# Side-chain swaps in a nanobody designed against YjbR

The target was the YjbR protein of Actinopolymorpha, possibly a single domain of it.

Target sequence: MTAEAPPSDDRQREELIESARIALKSAGYRSHPRVGMAGKQYGIEIPYPSLPEISVVLRCDRWDGRWVFRQTGCRPVADADDLETLIAWVKELVEPPYGIQP

Starting nanobody: EVQLLESGGGLVQPGGSLRLSCAASGFTVDDYYMSWVRQAPGKGPEWVSGISEGSGSTYYADSVKGRFTISRDNSKNTLYLQMNSLRAEDTAVYYCAREDEDEYGIVRSYRGQGTLVTVSS

Modelled complex:
Amino acid sequence: MTAEAPPSDDRQREELIESARIALKSAGYRSHPRVGMAGKQYGIEIPYPSLPEISVVLRCDRWDGRWVFRQTGCRPVADADDLETLIAWVKELVEPPYGIQP
Amino acid sequence: EVQLLESGGGLVQPGGSLRLSCAASGFTVDDYYMSWVRQAPGKGPEWVSGISEGSGSTYYADSVKGRFTISRDNSKNTLYLQMNSLRAEDTAVYYCAREDEDEYGIVRSYRGQGTLVTVSS
Repeated sequence: MTAEAPPSDDRQREELIESARIALKSAGYRSHPRVGMAGKQYGIEIPYPSLPEISVVLRCDRWDGRWVFRQTGCRPVADADDLETLIAWVKELVEPPYGIQP
Repeated sequence: EVQLLESGGGLVQPGGSLRLSCAASGFTVDDYYMSWVRQAPGKGPEWVSGISEGSGSTYYADSVKGRFTISRDNSKNTLYLQMNSLRAEDTAVYYCAREDEDEYGIVRSYRGQGTLVTVSS
């Protein structure tokens, strides 16, 4: 049971996370939303394909008036609508010397 | 030591139901983000459902939403996955996981050995 509609920012964040998930899936990377204690999505979790017990969470945050993806405590890795830059960053992060290629 | 023991898997017909259990030891399930992950033959791991620490807010992959329910019983330190309206594509090994996120957003997942669910007519 919910007592009120989510804020406009919460809906925008959910839509951006879903867009990122779809784009990552098309590029061959699994991911899923990450949700906090308040029951709202805050980011996207991207498991390492060759080390399934390790993953990275990218927060979907406002940064200087723009939506971005970033690791906690770090500068943005991509504008949230720049899915090509996001995919490139994920590729560099999760494709270690284990030889996984698109 | 952190241990997770999944059980309740088996053979079921399409449309059937199963309840998976995950007995945890070495930690309190209420204190951690807990999840179910599945791996179908020949595929990579797929996140199925999560439950937040404390409040117990629940979340589901689109492929299982409306059919699966994650829950926990803190008195038994046990996580559950109720699976209804099962389909052939739900066939997989199901893993219970505790997920620890560090200050940089790196998550370490502690998973059990898994329990096999086979959905076949």

Residues are numbered sequentially along each chain, not by an antibody scheme. The site consisted mainly of β-strands and adjoining loops. The binder's CDR3 paired, backbone to backbone, with target residues E53 to V57, near the target's charged R34 and E45, while CDR2 met the target loop around M37.

All structures and outcomes here were computed, and none was measured at the bench. Each mutant was compared with the current lead, initially the starting nanobody. Swaps always refer to the binder.

## 1. I106Y/V107M

In CDR3, I106 rested against target V56, and V107 shared a backbone hydrogen bond with target S55. Engineered into the current lead, the pair loosened predicted binding. No reliable pose emerged. Larger side chains may have crowded the paired strands.

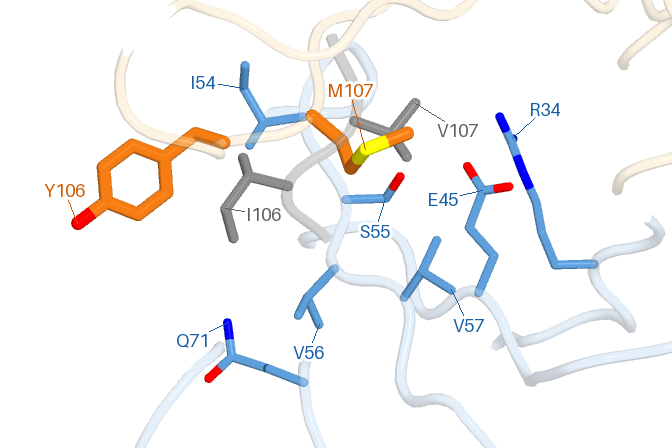
I106Y/V107M overlaid on the earlier pose near target S55 and V56, with old side chains gray, new ones orange and target residues blue. Each close-up shows one of several predicted models, with close polar atoms joined by dashes; the text goes by what most predictions agree on, which may be fewer bonds.

## 2. S109D

S109 of CDR3 lay against target E53 and paired with its backbone. The computed verdict on S109D was that binding worsened. The mutant could not be placed with confidence, perhaps because aspartate repelled target E53 and E45.

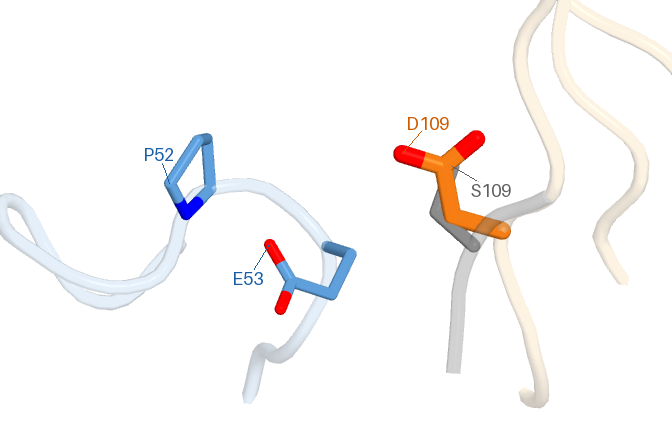
S109D overlaid on the earlier pose, beside target P52 and E53.

## 3. E103A/Y104L

In CDR3, E103 grazed target T72, and Y104 made a backbone hydrogen bond to target Q71. E103A/Y104L was predicted to weaken binding. Its contacts were uncertain, and the two effects could not be separated.

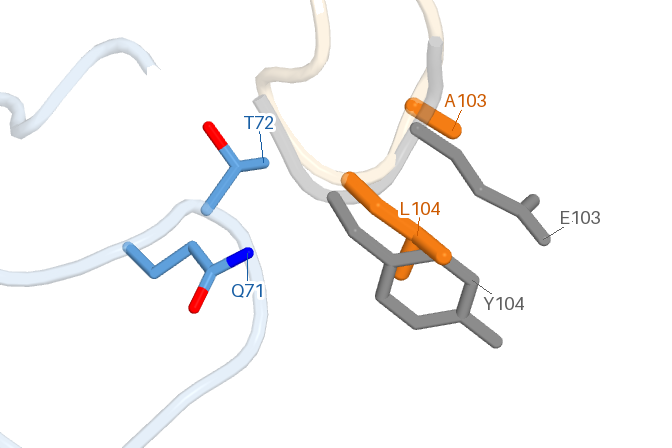
E103A/Y104L with target Q71 and T72.

## 4. S109R

The serine beside target E53 became arginine. No effect on affinity was expected, and the swap was not kept. R109 retained the serine's contacts, added a salt bridge to target E45, and hydrogen-bonded to target S55 and the backbone of target P52. The cost of ordering and desolvating a long, charged side chain may have cancelled these gains.

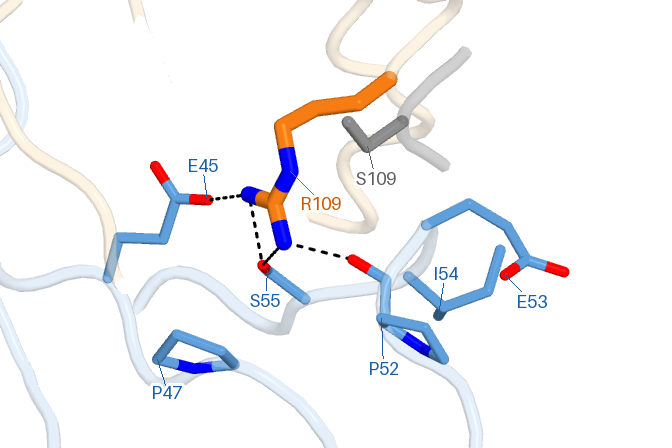
S109R with target E45, P52, E53 and S55.

## 5. E101F/I106N

E101 of CDR3 formed a salt bridge with target R34, hydrogen-bonded to target Y42 and touched target V57. Binder I106 covered target V56. The mutant was modelled as a poorer binder than the current lead. It had no dependable pose, and losing either the charge pair or the hydrophobic contact could explain that.

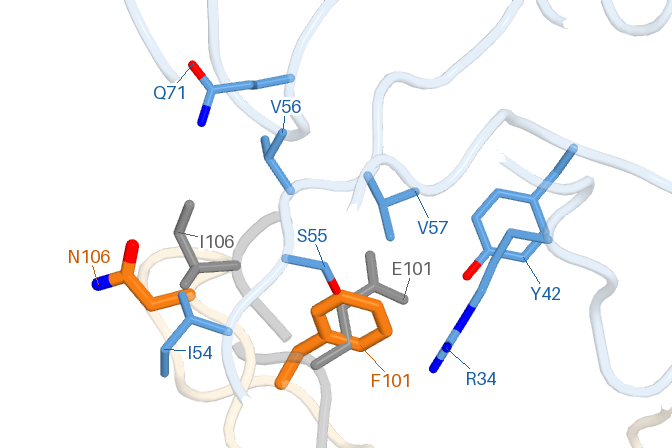
E101F/I106N overlaid on the earlier pose, near target R34, Y42 and V56.

## 6. S55R/S109N

The binder's S55, in CDR2, hydrogen-bonded to the backbone of target M37, while its S109 paired with target E53. After these swaps, predicted affinity was lower. The placement was unclear; arginine may have been too long to replace serine's short-range bond, though neither swap was tested alone.

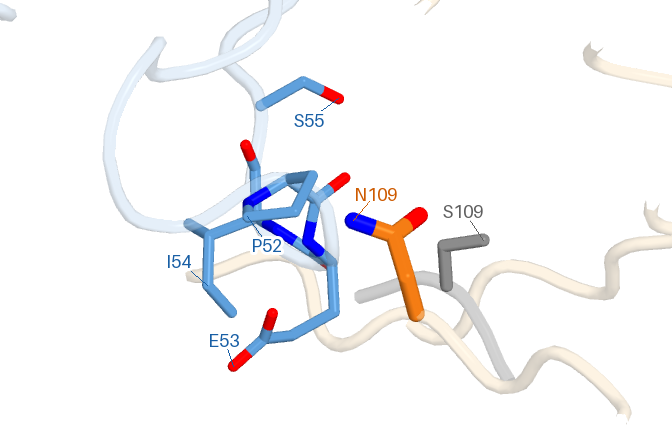
S109N overlaid on the earlier pose, near target P52 and E53.

## 7. Y59S/E101Y/V107H

Y59 of CDR2 lay against target V35 and G39, hydrogen-bonding to the latter's backbone. Binder E101 and V107 engaged target R34 and S55, respectively. Built into the current lead, the swaps loosened modelled binding. No trustworthy complex resulted, plausibly because aromatic packing and a salt bridge were removed together.

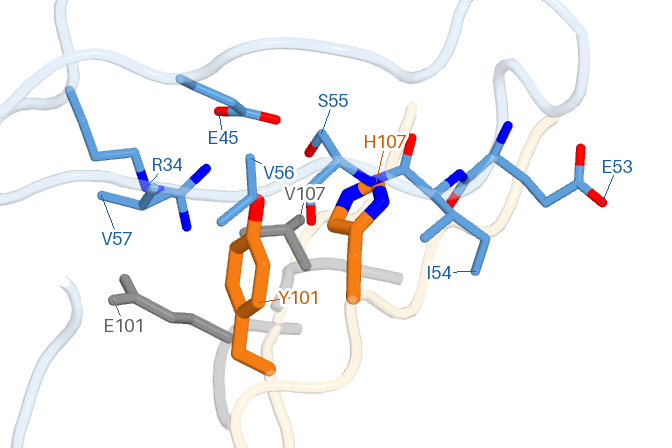
E101Y/V107H overlaid on the earlier pose, near target R34, E45 and V57.

## 8. G105S

G105 of CDR3 paired with the backbone of target V57. The predicted verdict was worse binding. The new geometry was uncertain. Glycine fits tight spaces and adopts backbone angles that other residues resist, and the loop may have needed either property.

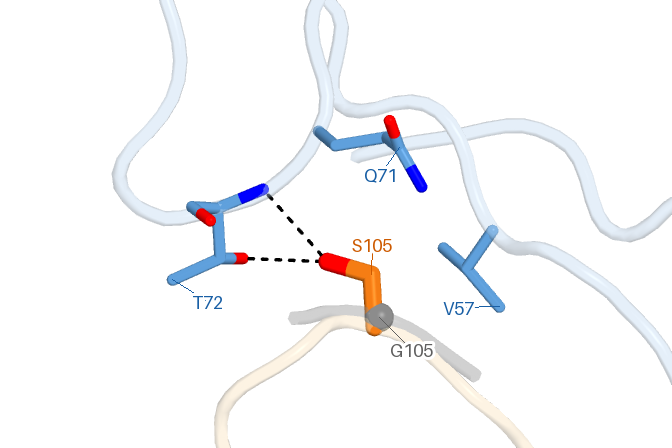
G105S with target V57, Q71 and T72.

## 9. Y104S

Binder Y104 reached target Q71 through a backbone hydrogen bond. Y104S weakened computed binding. No convincing pose was found. Serine could in principle make the same bond, so that contact did not explain the loss; the ring may have helped shape the loop.

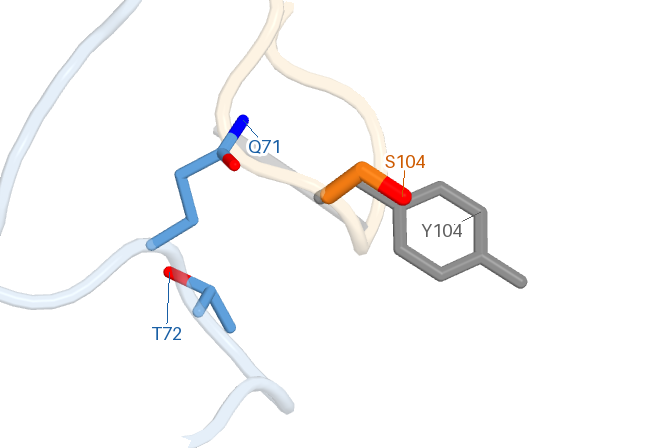
Y104S with target Q71 and T72.

## 10. Y104L/V107I

Binder Y104 and V107 made backbone bonds to target Q71 and S55, respectively. The expected effect on affinity was detrimental. The contacts could not be assigned. Every mutant lacking Y104 had so far fared worse, which cast suspicion on Y104L without isolating it.

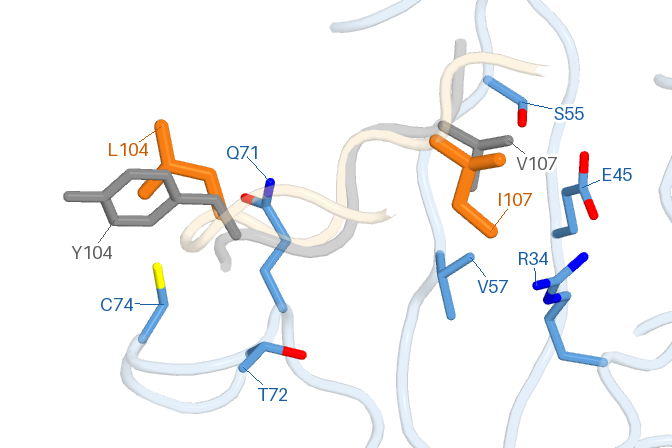
Y104L/V107I with target S55, V57 and Q71.

## 11. Y33V/S55I/V107A

Y33 of CDR1 leaned on target R34, while the binder's S55 and V107 bonded to the target backbone at M37 and S55. Prediction made this a likely poorer binder than the current lead. Its pose was unresolved. Two side chains shrank and the third lost its hydroxyl, so packing and hydrogen bonding may both have suffered.

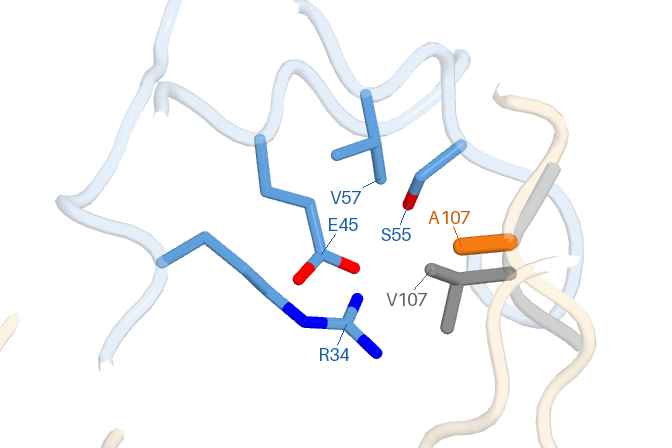
V107A with target R34, E45, S55 and V57.

## 12. Y33H/V107I

Binder Y33 touched target R34, and binder V107 paired with target S55. After Y33H/V107I, predicted affinity was far higher, and this mutant became the current lead.

H33 still rested on target R34. I107 kept the backbone bond and also packed against target R34, E45 and V57, although binder E101 lost its contact with V57. Isoleucine's extra carbon probably filled space while preserving the β-branching that suits a strand. However, V107I had also been in a losing mutant with Y104L, and histidine's share of the gain was unknown.

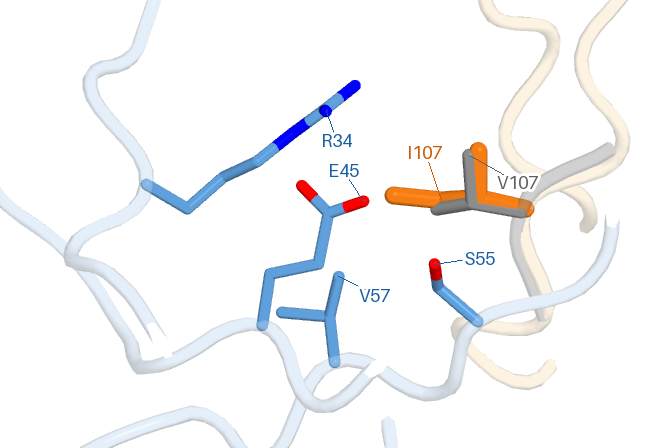
V107I with target R34, E45, S55 and V57.

## 13. E99Q

E99 of CDR3 formed a salt bridge with target R34 but sat near the like-charged target E45. Engineered into the current lead, E99Q tightened predicted binding and was carried forward.

Q99 hydrogen-bonded to both target residues, and binder Y59 gained contact with R34. A neutral amide can both donate and accept hydrogen bonds, which suits neighbours of opposite charge. Relief of repulsion apparently outweighed the lost salt bridge.

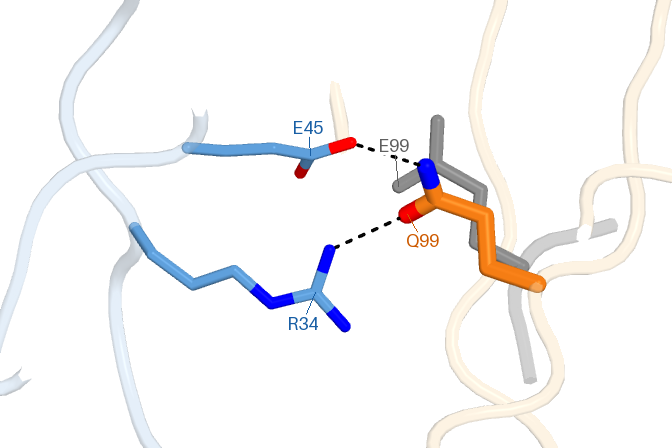
E99Q with target R34 and E45.

## 14. S52P/G56D/E103A

In CDR2, S52 only brushed target V35, G36 and M37, and G56 had no consistent partner. In CDR3, E103 skimmed target T72 and G73. The computed verdict was improved binding, and all three swaps joined the current lead.

Binder P52 settled against target G36 and M37, whereas D56 and A103 gained no contacts. Proline may have supplied packing and stiffened the loop, but its contribution was not isolated.

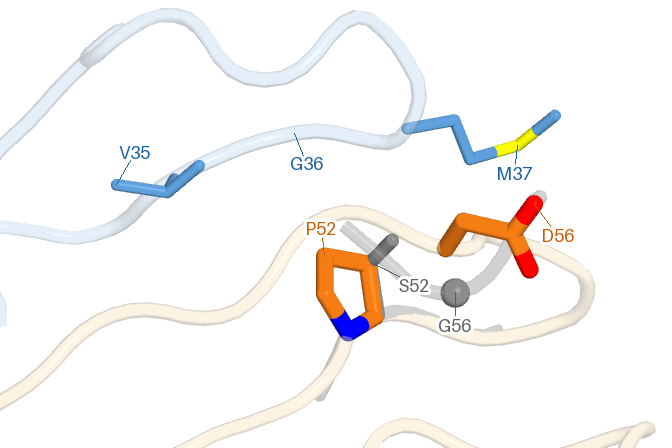
S52P/G56D with target V35, G36 and M37.

## 15. Y104D/G105D

Binder Y104 and G105 made backbone bonds to target Q71 and V57, respectively. Y104D/G105D was predicted to weaken binding greatly. No reliable arrangement remained. As with the serine swaps here, losing the ring or the glycine may have distorted the loop, and adjacent negative charges could have added strain.

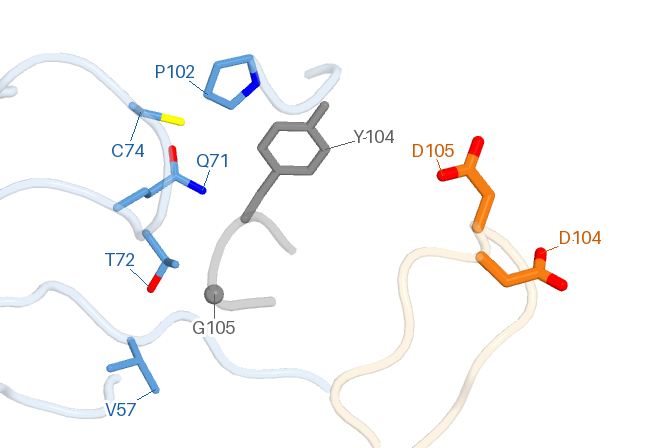
Y104D/G105D overlaid on the earlier pose, near target V57 and Q71.

## 16. S55K/Y59F/I107Q

Binder S55 engaged target M37, and binder Y59 lay against target R34 and V35. Binder I107 touched target E45 and V57 while pairing with target S55. The expected effect on affinity was strongly detrimental. The new contacts were indeterminate. Polar glutamine in a packed position and a long lysine in place of serine were both plausible causes.

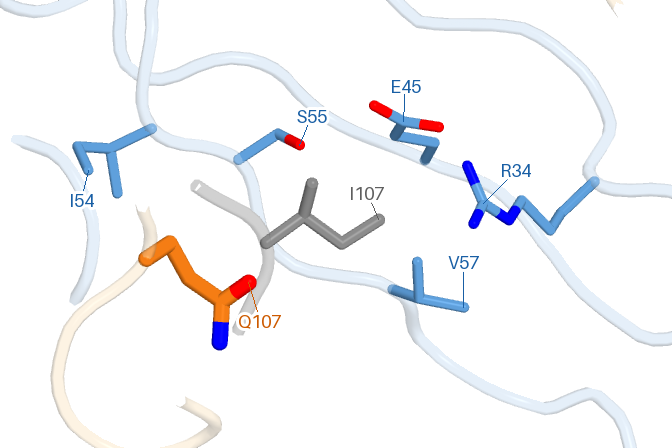
I107Q overlaid on the earlier pose, near target E45, S55 and V57.

## 17. E53L/G105F

The binder's E53, in CDR2, rested on target M37, and its G105 paired with target V57. The mutant was modelled as a far poorer binder than the current lead. It could not be positioned confidently. Since even serine had been unfavourable at 105, phenylalanine was the likelier cause.

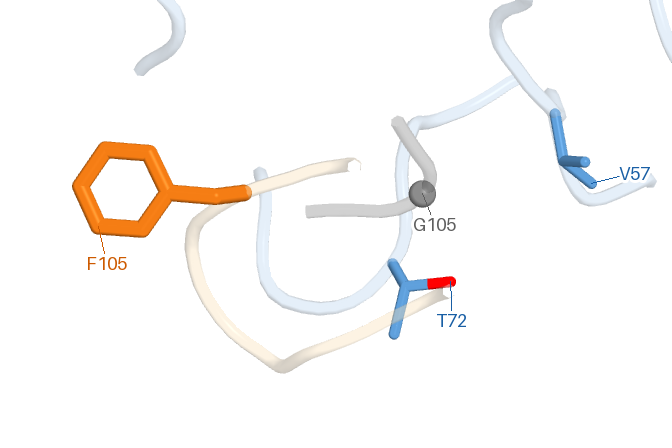
G105F overlaid on the earlier pose, near target V57 and T72.

## 18. H33Q/S109R

Binder H33 by now both touched and hydrogen-bonded to target R34, while binder S109 paired with target E53. After H33Q/S109R, computed affinity was far lower.

Q33 left target R34 and merely grazed target M37. R109 kept the backbone bond and formed a salt bridge with target E45, but approached the positive R34. Binder Y59 gained contact with target M37, while the binder's P45, W47 and P52 lost their packing on target P52, H32 and G36, respectively. S109R alone had been neutral in the starting design, so losing histidine may have mattered more, although arginine could also have fitted this background less well.

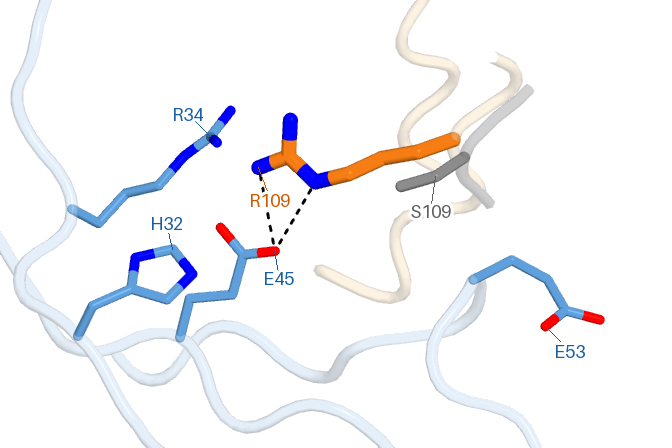
S109R with target H32, R34, E45 and E53.

## The resulting design

The best design overall was mutant 14, carrying Y33H/S52P/G56D/E99Q/E103A/V107I. It was predicted to bind far better than the start, with a confidently modelled interface.

Final sequence: EVQLLESGGGLVQPGGSLRLSCAASGFTVDDYHMSWVRQAPGKGPEWVSGIPEGSDSTYYADSVKGRFTISRDNSKNTLYLQMNSLRAEDTAVYYCARQDEDAYGIIRSYRGQGTLVTVSS

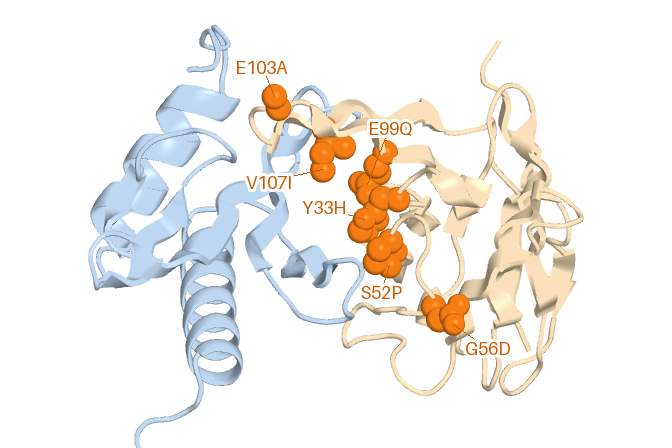
The whole final complex, with the target pale blue, the binder pale orange and side chains that differ from the start as orange spheres.

## What this target wants from a binder

The predictions favoured a CDR3 strand whose positions 105, 107 and 109 paired with the backbone of target V57, S55 and E53. The preferred residues were tyrosine at 104, glycine at 105, hydrophobic isoleucines at 106 and 107, and a small serine at 109.

Around target R34 and E45, they favoured a binder with histidine at 33, a neutral amide at 99 and glutamate at 101. Along target R34 to M37, they favoured proline at 52, serine at 55 and tyrosine at 59. Framework P45 and W47 added contacts but were never varied.

Single swaps argued against an acid at binder position 99 or 109 and against serine at 104 or 105. Combined swaps suggested, less firmly, avoiding bulk at 55 or 105, polar residues at 106 or 107, glutamine at 33 and aromatics at 101.